Researcher: How does a nanobody grip a helical surface where greasy side chains lie among lysines? Burying the first usually pays, while burying the second without a partner is costly. The target is bacterial TsaB, a subunit of N6-L-threonylcarbamoyladenine synthase.

Target: MVGVYKDGVKFDEITTDEHVSEALIKILENLSSKFNITKIIYANTPGSFMGLKVAYVILKTFSLVKGCEFYAVSGFSLNGGQAIRANKNLSFVLKNGEISLEKVEPVRFVLPLNLDELKLNSDTLPNYIIQAV

Starting nanobody: QVKLEESGGGLVQAGRSLRLSCAASEHTDSLQILGWFRQAPGKERESVAVILTKYGFISYADSVKGRFTISRDNAKKTLYLQMNSLKPEDTAVYYCAATRELDLDDLSWGQGTQVTVSS

Structure prediction before any mutation:
Amino acid sequence: MVGVYKDGVKFDEITTDEHVSEALIKILENLSSKFNITKIIYANTPGSFMGLKVAYVILKTFSLVKGCEFYAVSGFSLNGGQAIRANKNLSFVLKNGEISLEKVEPVRFVLPLNLDELKLNSDTLPNYIIQAV
Amino acid sequence: QVKLEESGGGLVQAGRSLRLSCAASEHTDSLQILGWFRQAPGKERESVAVILTKYGFISYADSVKGRFTISRDNAKKTLYLQMNSLKPEDTAVYYCAATRELDLDDLSWGQGTQVTVSS
């Protein structure tokens, strides 16, 4: 899910079932052909090592080359702090500042209408969650 | 560490073309990130074009898009930058950069090649 914001207000929303790397690249290429992208915001937690690392490197590369601002938010800020899907059976759950994996139904993300509703973090490094040992 | 050596810089008139080469110490398919950067006098180093090899992702700075083309030849262990329709604003030292890691903070750098575009 990708929100497109103009002057801090949501203009469009893009949803896809494709793999992260293919979907993200296609979306970035399409949007950059239509708009001058000045800011990128991604959810850097929670998520798997490979999912977050791939998203981070693609978005960081784009931001570096285009001269965009690059920020992160918590994925939990996008669904009211509710459970986020980790895999087929498990979800990431935030309780008292700690993230665990639980067998609960995830809650869908809702992108805000106004971008200023987000608490942006300039530390964009992925915050990985280790699922198994 | 990847060793990189740029060549092909020089003095060229505005509107003309120049092709930069970067010889790498290993095949470019083994390098996760490949790119060209430049630094004009008194300015910070800026990215020109970057390839994420595994994902087939190529990104260009807006100032060069449509004029410059990044490419590579895996068999020759070489990264290229084709620079068309050169402008005086393209005057800079051009650096090749690469890494085996999927990590932009782990780039190895060449020594640079000077490109000077006269009006």

Modeller: The structures and outcomes here are all computed predictions, with nothing measured in a lab. Numbering runs sequentially along each chain, without an antibody scheme. Mutated residues belong to the nanobody, and the residues they touch belong to the target.

Researcher: Phe57 in CDR2 touches Ile25, Ile58, Thr61 and Phe62, while Leu104 in CDR3 meets Lys60 and Thr61. What about Phe57 to Leu with Leu104 to Lys?

Modeller: The pair is predicted to weaken binding greatly, leaving no reliable pose. Leucine may underfill the hydrophobic patch, and the new lysine could repel the target's Lys60.

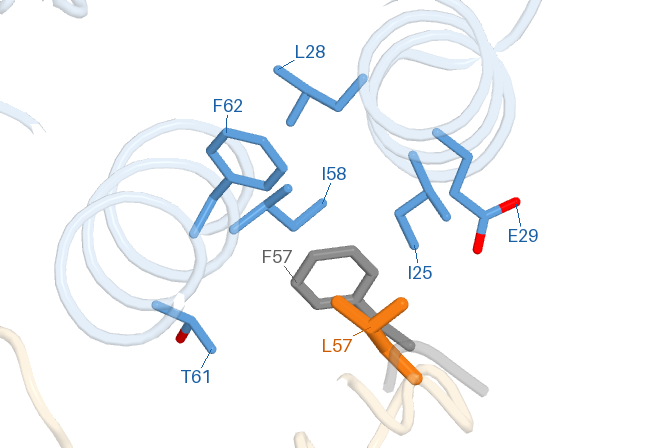
Phe57 to Leu near target Ile25, Ile58 and Phe62, with the old side chain gray, the new orange and target residues blue. The close-ups each come from a single predicted structure, whose polar contacts are dashed; the description keeps to bonds found in a majority of the models.

Researcher: Leu52 in CDR2 lies against Val57, Ile58 and Thr61, and Leu102 in CDR3 against Lys53 and Val57. Suppose we combine Leu52 to Phe, Phe57 to Gln and Leu102 to Pro?

Modeller: That ranks far lower, and its placement is uncertain. Crowding, lost hydrophobic surface or a proline-constrained loop could each contribute.

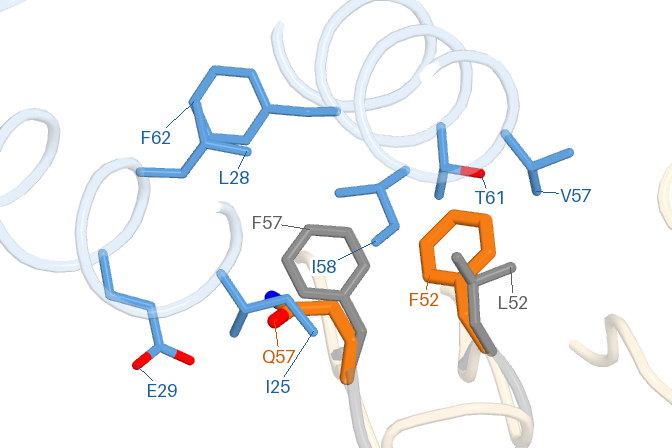
Leu52 to Phe and Phe57 to Gln, overlaid on the earlier pose near target Val57, Ile58 and Phe62.

Researcher: And Phe57 to Arg with Leu102 to Ile, at those same patches?

Modeller: The predicted effect is strongly negative, with no dependable docking. Arginine's charge probably suits Ile25 and Phe62 poorly, though isoleucine's branching may also matter.

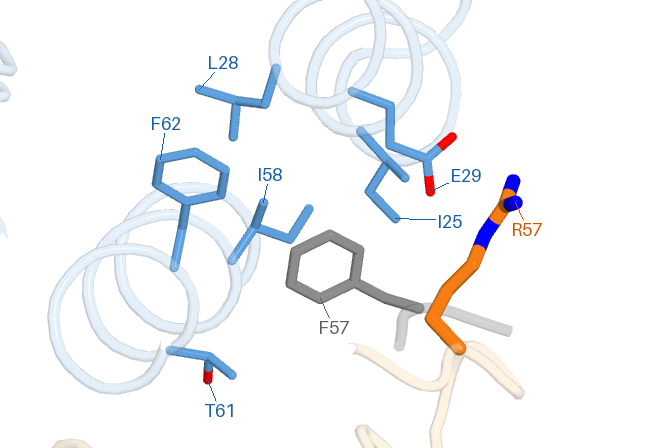
Phe57 to Arg beside target Ile25, Glu29 and Phe62.

Researcher: In CDR2, Val50 touches Thr61 and Val65, and Tyr55 touches Ser21 and Val54. How do Val50 to Ser, Tyr55 to Gly and Leu102 to Ala fare?

Modeller: They are predicted to destabilize the complex severely, and the pose is unresolved. All three remove carbon, presumably leaving too little to cover the helix.

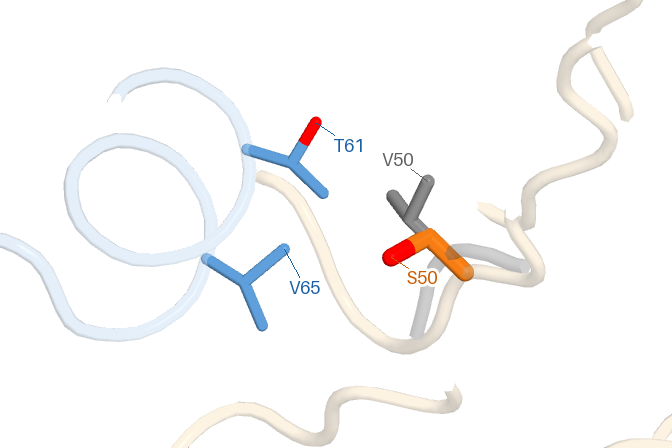
Val50 to Ser, overlaid on the earlier pose by target Thr61 and Val65.

Researcher: What of Val50 to Gly, Phe57 to Asp and Leu104 to Val, all facing Thr61?

Modeller: This mutant ranks far lower and has no trustworthy pose. Shorter side chains likely leave gaps, and aspartate brings charge to a greasy surface.

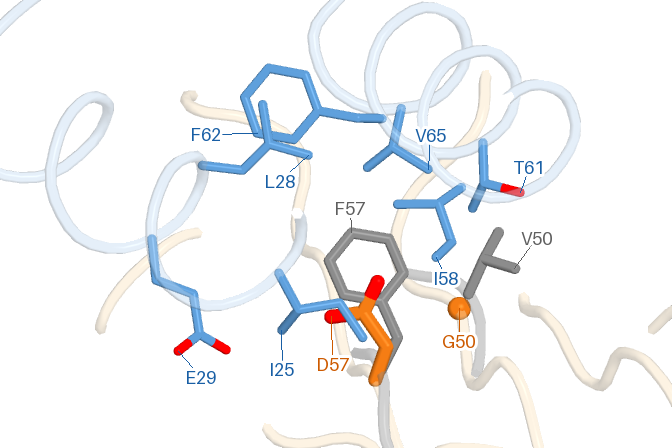
Phe57 to Asp and Val50 to Gly, overlaid on the earlier pose near target Ile25, Phe62 and Val65.

Researcher: Take Tyr55 to Phe, by Ser21 and Val54, with Leu102 to Tyr, by Lys53 and Val57.

Modeller: The predicted effect is negative. Phe55 adds Ile25 and Tyr102 keeps leucine's partners, but the nanobody's Phe57 loses Ile58. These contacts don't clearly explain the drop.

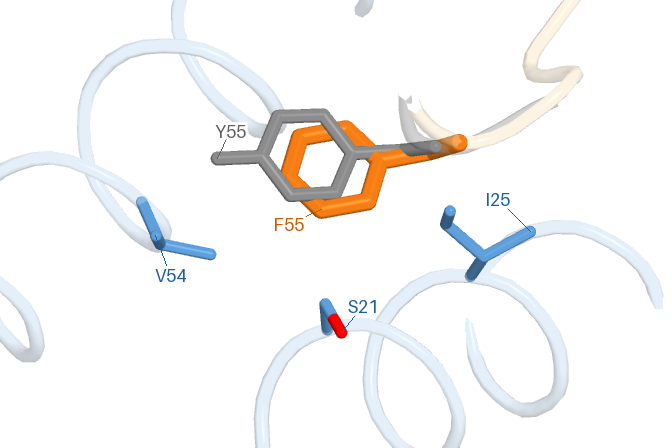
Tyr55 to Phe near target Ser21, Ile25 and Val54.

Researcher: What about Val50 to Ser, Leu52 to Ile and Leu102 to Gln, along the stretch from target Lys53 to Val65?

Modeller: Binding is predicted to weaken sharply, with no settled arrangement. Two nonpolar contacts turn polar, which plausibly loosens the grip.

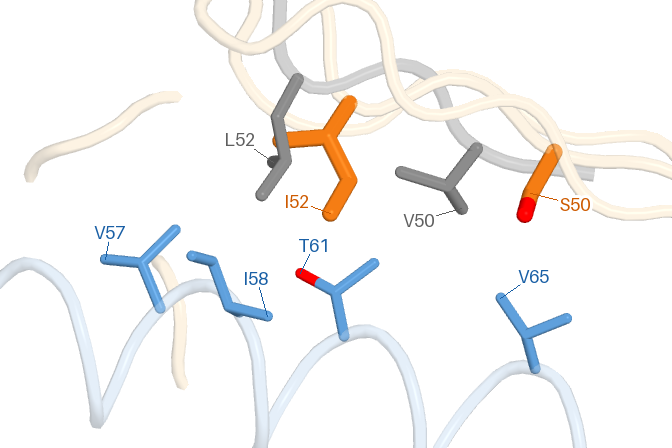
Leu52 to Ile and Val50 to Ser near target Ile58, Thr61 and Val65.

Researcher: Leu102 meets Lys53 and Val57, and Leu104 meets Lys60 and Thr61. What do Leu102 to Phe and Leu104 to Ile do?

Modeller: They are predicted to strengthen binding, and become the baseline. Phe102 covers Val54 and Val57, Ile104 meets Lys60 and Leu64, and the nanobody's Asp105 now rests against and hydrogen-bonds to Tyr56. Its Tyr55 gains Ile25, while Leu52 and Phe57 shed some contacts. CDR3 seems to sit better, though neither mutation can be credited alone.

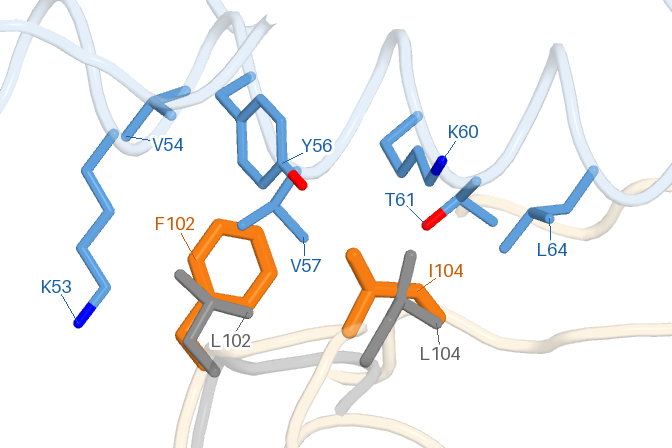
Leu104 to Ile and Leu102 to Phe near target Val54, Val57, Lys60 and Leu64.

Researcher: Leu52 now touches Ile58 and Thr61, and Phe102 the two valines. How about Leu52 to His with Phe102 to Asp?

Modeller: That ranks far below the baseline, without a credible pose. Both polar groups would probably give up water for little return.

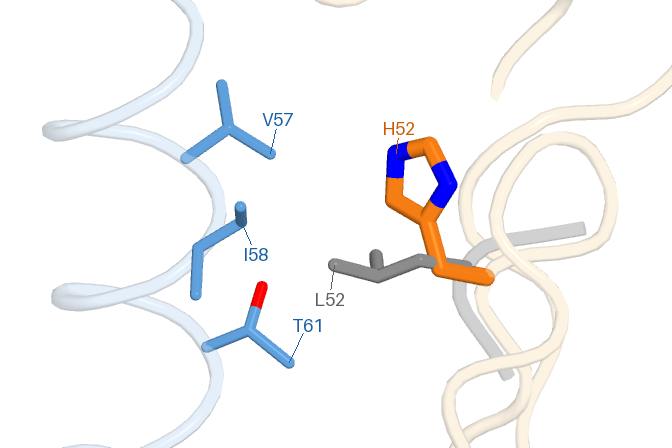
Leu52 to His, overlaid on the earlier pose by target Val57, Ile58 and Thr61.

Researcher: Glu101 in CDR3 has no steady partner. What if Glu101 to Arg accompanies Phe102 to Leu?

Modeller: The predicted effect is negative. Arg101 finds no lasting partner either, and Leu102 trades Val54 for Lys53. The nanobody's Leu52 and Phe57 regain contacts, but Asp105 lies less closely against Tyr56. The ring may matter, although reversing a charge near target lysines could also hurt.

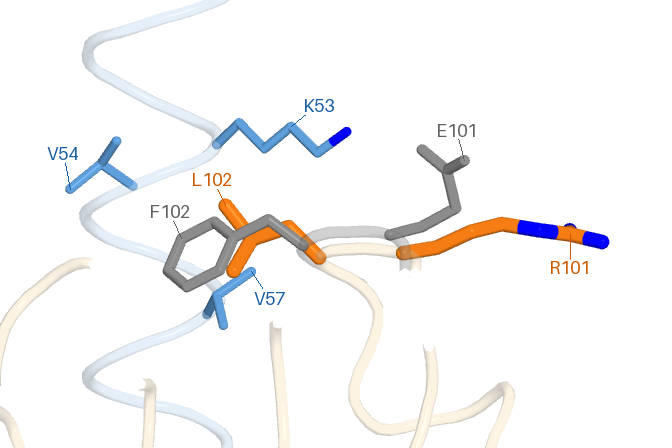
Phe102 to Leu and Glu101 to Arg near target Lys53, Val54 and Val57.

Researcher: Ile33 in CDR1 only grazes Val57. And Ile33 to Thr with Phe102 to Tyr?

Modeller: Those are predicted to destabilize the complex greatly, leaving the pose in doubt. A hydroxyl may sit badly by the valines, or Ile33 may support the loops.

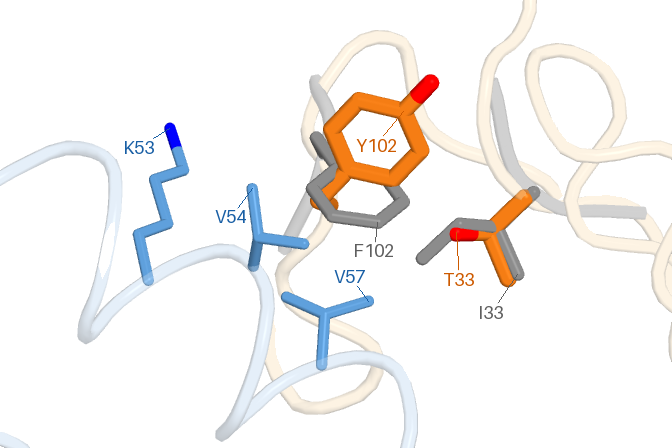
Phe102 to Tyr and Ile33 to Thr near target Lys53, Val54 and Val57.

Researcher: Phe57 touches Ile25, Ser59 in CDR2 meets Val65, and Asp103 in CDR3 brushes Val57. What about Phe57 to Lys, Ser59 to Val and Asp103 to Tyr?

Modeller: This ranks far lower, with no convincing placement. Charge at position 57 is again a suspect, as is added bulk at 103.

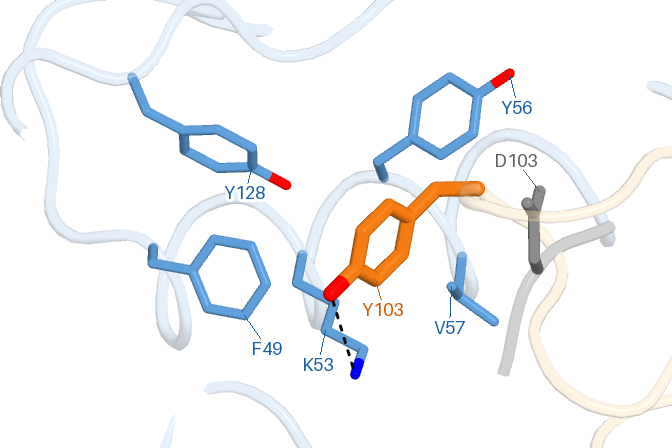
Asp103 to Tyr near target Lys53, Tyr56 and Val57.

Researcher: Val50 sits by Thr61 and Val65, and Tyr55 by Ser21 and Ile25. What happens with Val50 to Met and Tyr55 to Gln?

Modeller: The predicted effect is positive, so both enter the baseline. Met50 keeps valine's partners, Gln55 retains only Ile25, and the nanobody's Ile104 gains Tyr56. Flexible methionine may fill the space better, while position 55 apparently manages without a ring.

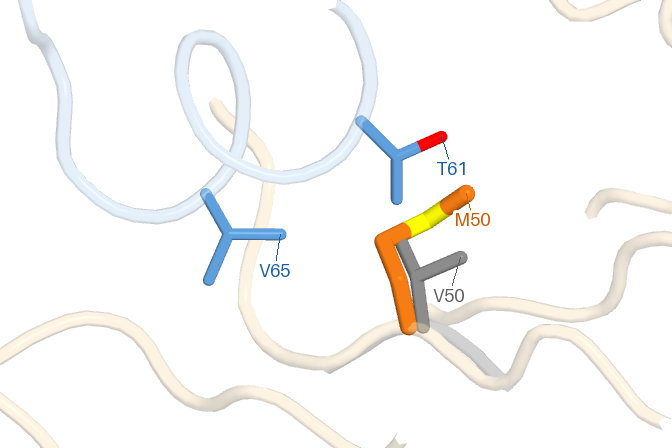
Val50 to Met beside target Thr61 and Val65.

Researcher: With Leu52 on Ile58 and Thr61, and Phe57 on Ile25 and Phe62, how do Leu52 to Tyr and Phe57 to Ile fare?

Modeller: They are predicted to weaken binding substantially, and no clear pose emerges. Tyrosine could be too bulky where leucine fits.

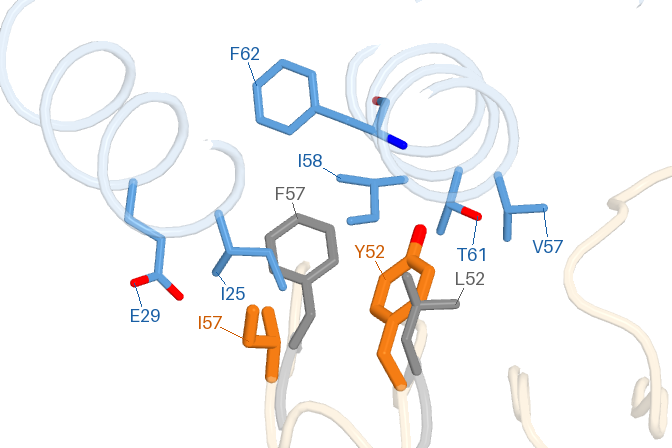
Leu52 to Tyr and Phe57 to Ile, overlaid on the earlier pose near target Ile25, Ile58 and Phe62.

Researcher: And Phe57 to Ile with Gln55 to Tyr, both currently touching Ile25?

Modeller: That ranks lower than the baseline. Tyr55 meets Ser21 instead, and Ile57 keeps Ile25 but loses Phe62, suggesting it lacks the ring's reach.

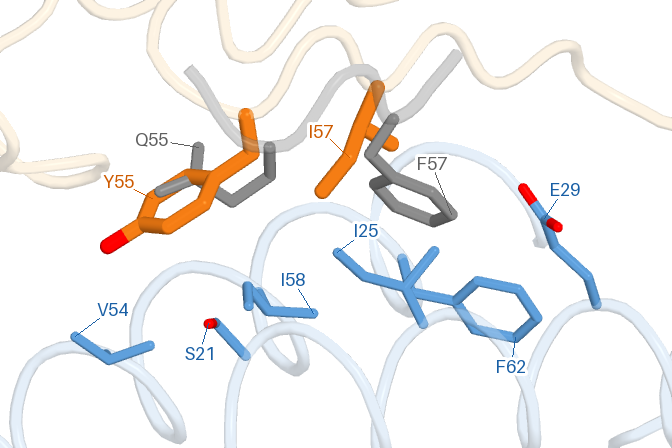
Phe57 to Ile and Gln55 to Tyr near target Ser21, Ile25 and Phe62.

Researcher: Asp105 in CDR3 hydrogen-bonds to Tyr56. What about Asp105 to Ala with Phe57 to Tyr?

Modeller: The pair is predicted to destabilize the complex. Tyr57 exchanges Phe62 for Thr61, Ala105 has no steady contact, and the nanobody's Ile104 also leaves Tyr56. Losing hold of either aromatic target residue could be responsible.

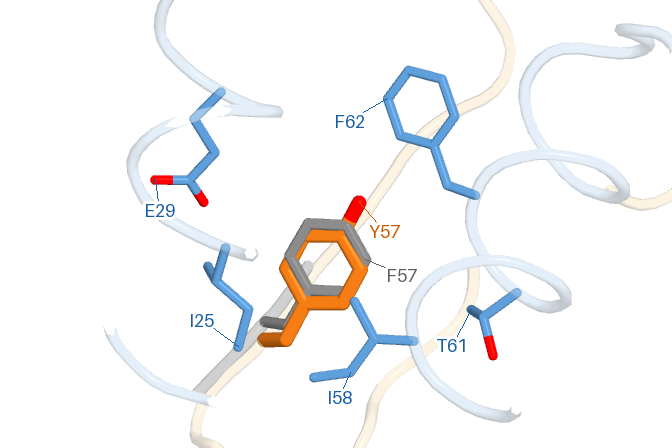
Phe57 to Tyr near target Ile25, Thr61 and Phe62.

Researcher: Ser59 touches Val65, while Thr99 and Arg100 in CDR3 lack steady partners. What of Ser59 to Gln, Thr99 to Ser and Arg100 to Lys?

Modeller: Together they are predicted to strengthen binding, and are carried forward. Gln59 spans Phe62 and Val65, and the nanobody's Leu52 and Phe57 regain Val57 and Ile58, respectively. Glutamine's length may help. Ser99 and Lys100 make no lasting contact but could act through loop shape.

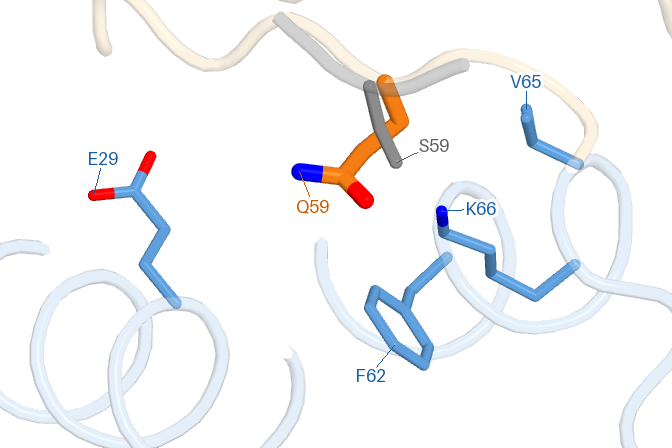
Ser59 to Gln near target Phe62 and Val65.

Researcher: Met50 touches Thr61 and Val65, Gln59 touches Phe62 and Val65, and Ile104 meets Tyr56, Val57, Lys60 and Leu64. How about Met50 to Val, Gln59 to Phe and Ile104 to Tyr?

Modeller: This mutant ranks lower. Phe59 adds Ile25 and Thr61, and Tyr104 hydrogen-bonds to Thr61 but loses Tyr56 and Val57. Val50 misses Val65, and the nanobody's Leu52, Gln55 and Phe57 also lose contacts. The new rings may displace their neighbours.

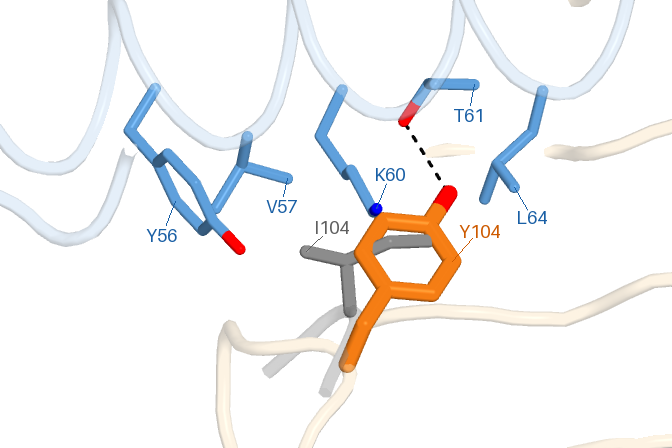
Ile104 to Tyr near target Tyr56, Lys60, Thr61 and Leu64.

Researcher: Which design comes out best?

Modeller: The baseline with Met50, Gln55, Gln59, Ser99, Lys100, Phe102 and Ile104. It ranks far above the start, with a confidently predicted interface.

Best design: QVKLEESGGGLVQAGRSLRLSCAASEHTDSLQILGWFRQAPGKERESVAMILTKQGFIQYADSVKGRFTISRDNAKKTLYLQMNSLKPEDTAVYYCAASKEFDIDDLSWGQGTQVTVSS

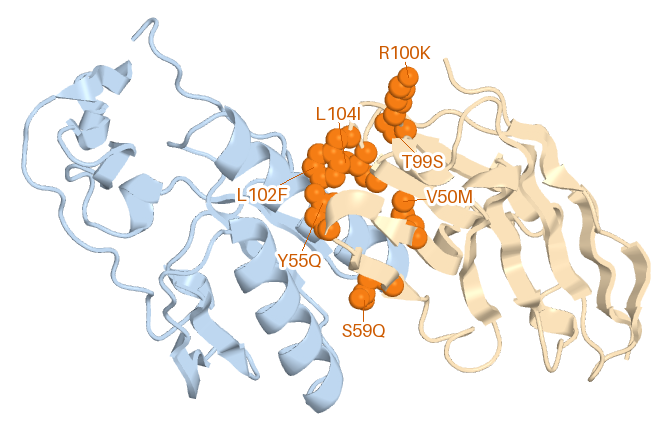
The final complex, with the target pale blue, the nanobody pale orange and changed side chains as orange spheres.

Researcher: So what does this target want?

Modeller: The predictions favor a fitted, largely nonpolar cover for its helices. In CDR2, that means Met50 over Thr61 and Val65, Leu52 against Val57 and Ile58, and Phe57 across Ile25 and Phe62, with glutamines at 55 and 59. In CDR3, they favor Phe102 on Val54 and Val57, Ile104 between Tyr56 and Leu64, and Asp105 bonded to Tyr56. From the framework, Asp62 and the Tyr60 backbone hold the target's Lys66.

Since mutations always come in groups, individual preferences remain inferences. Still, the predictions argue against replacing Phe57, shrinking position 50, putting rings at 52, or placing polar groups at 102.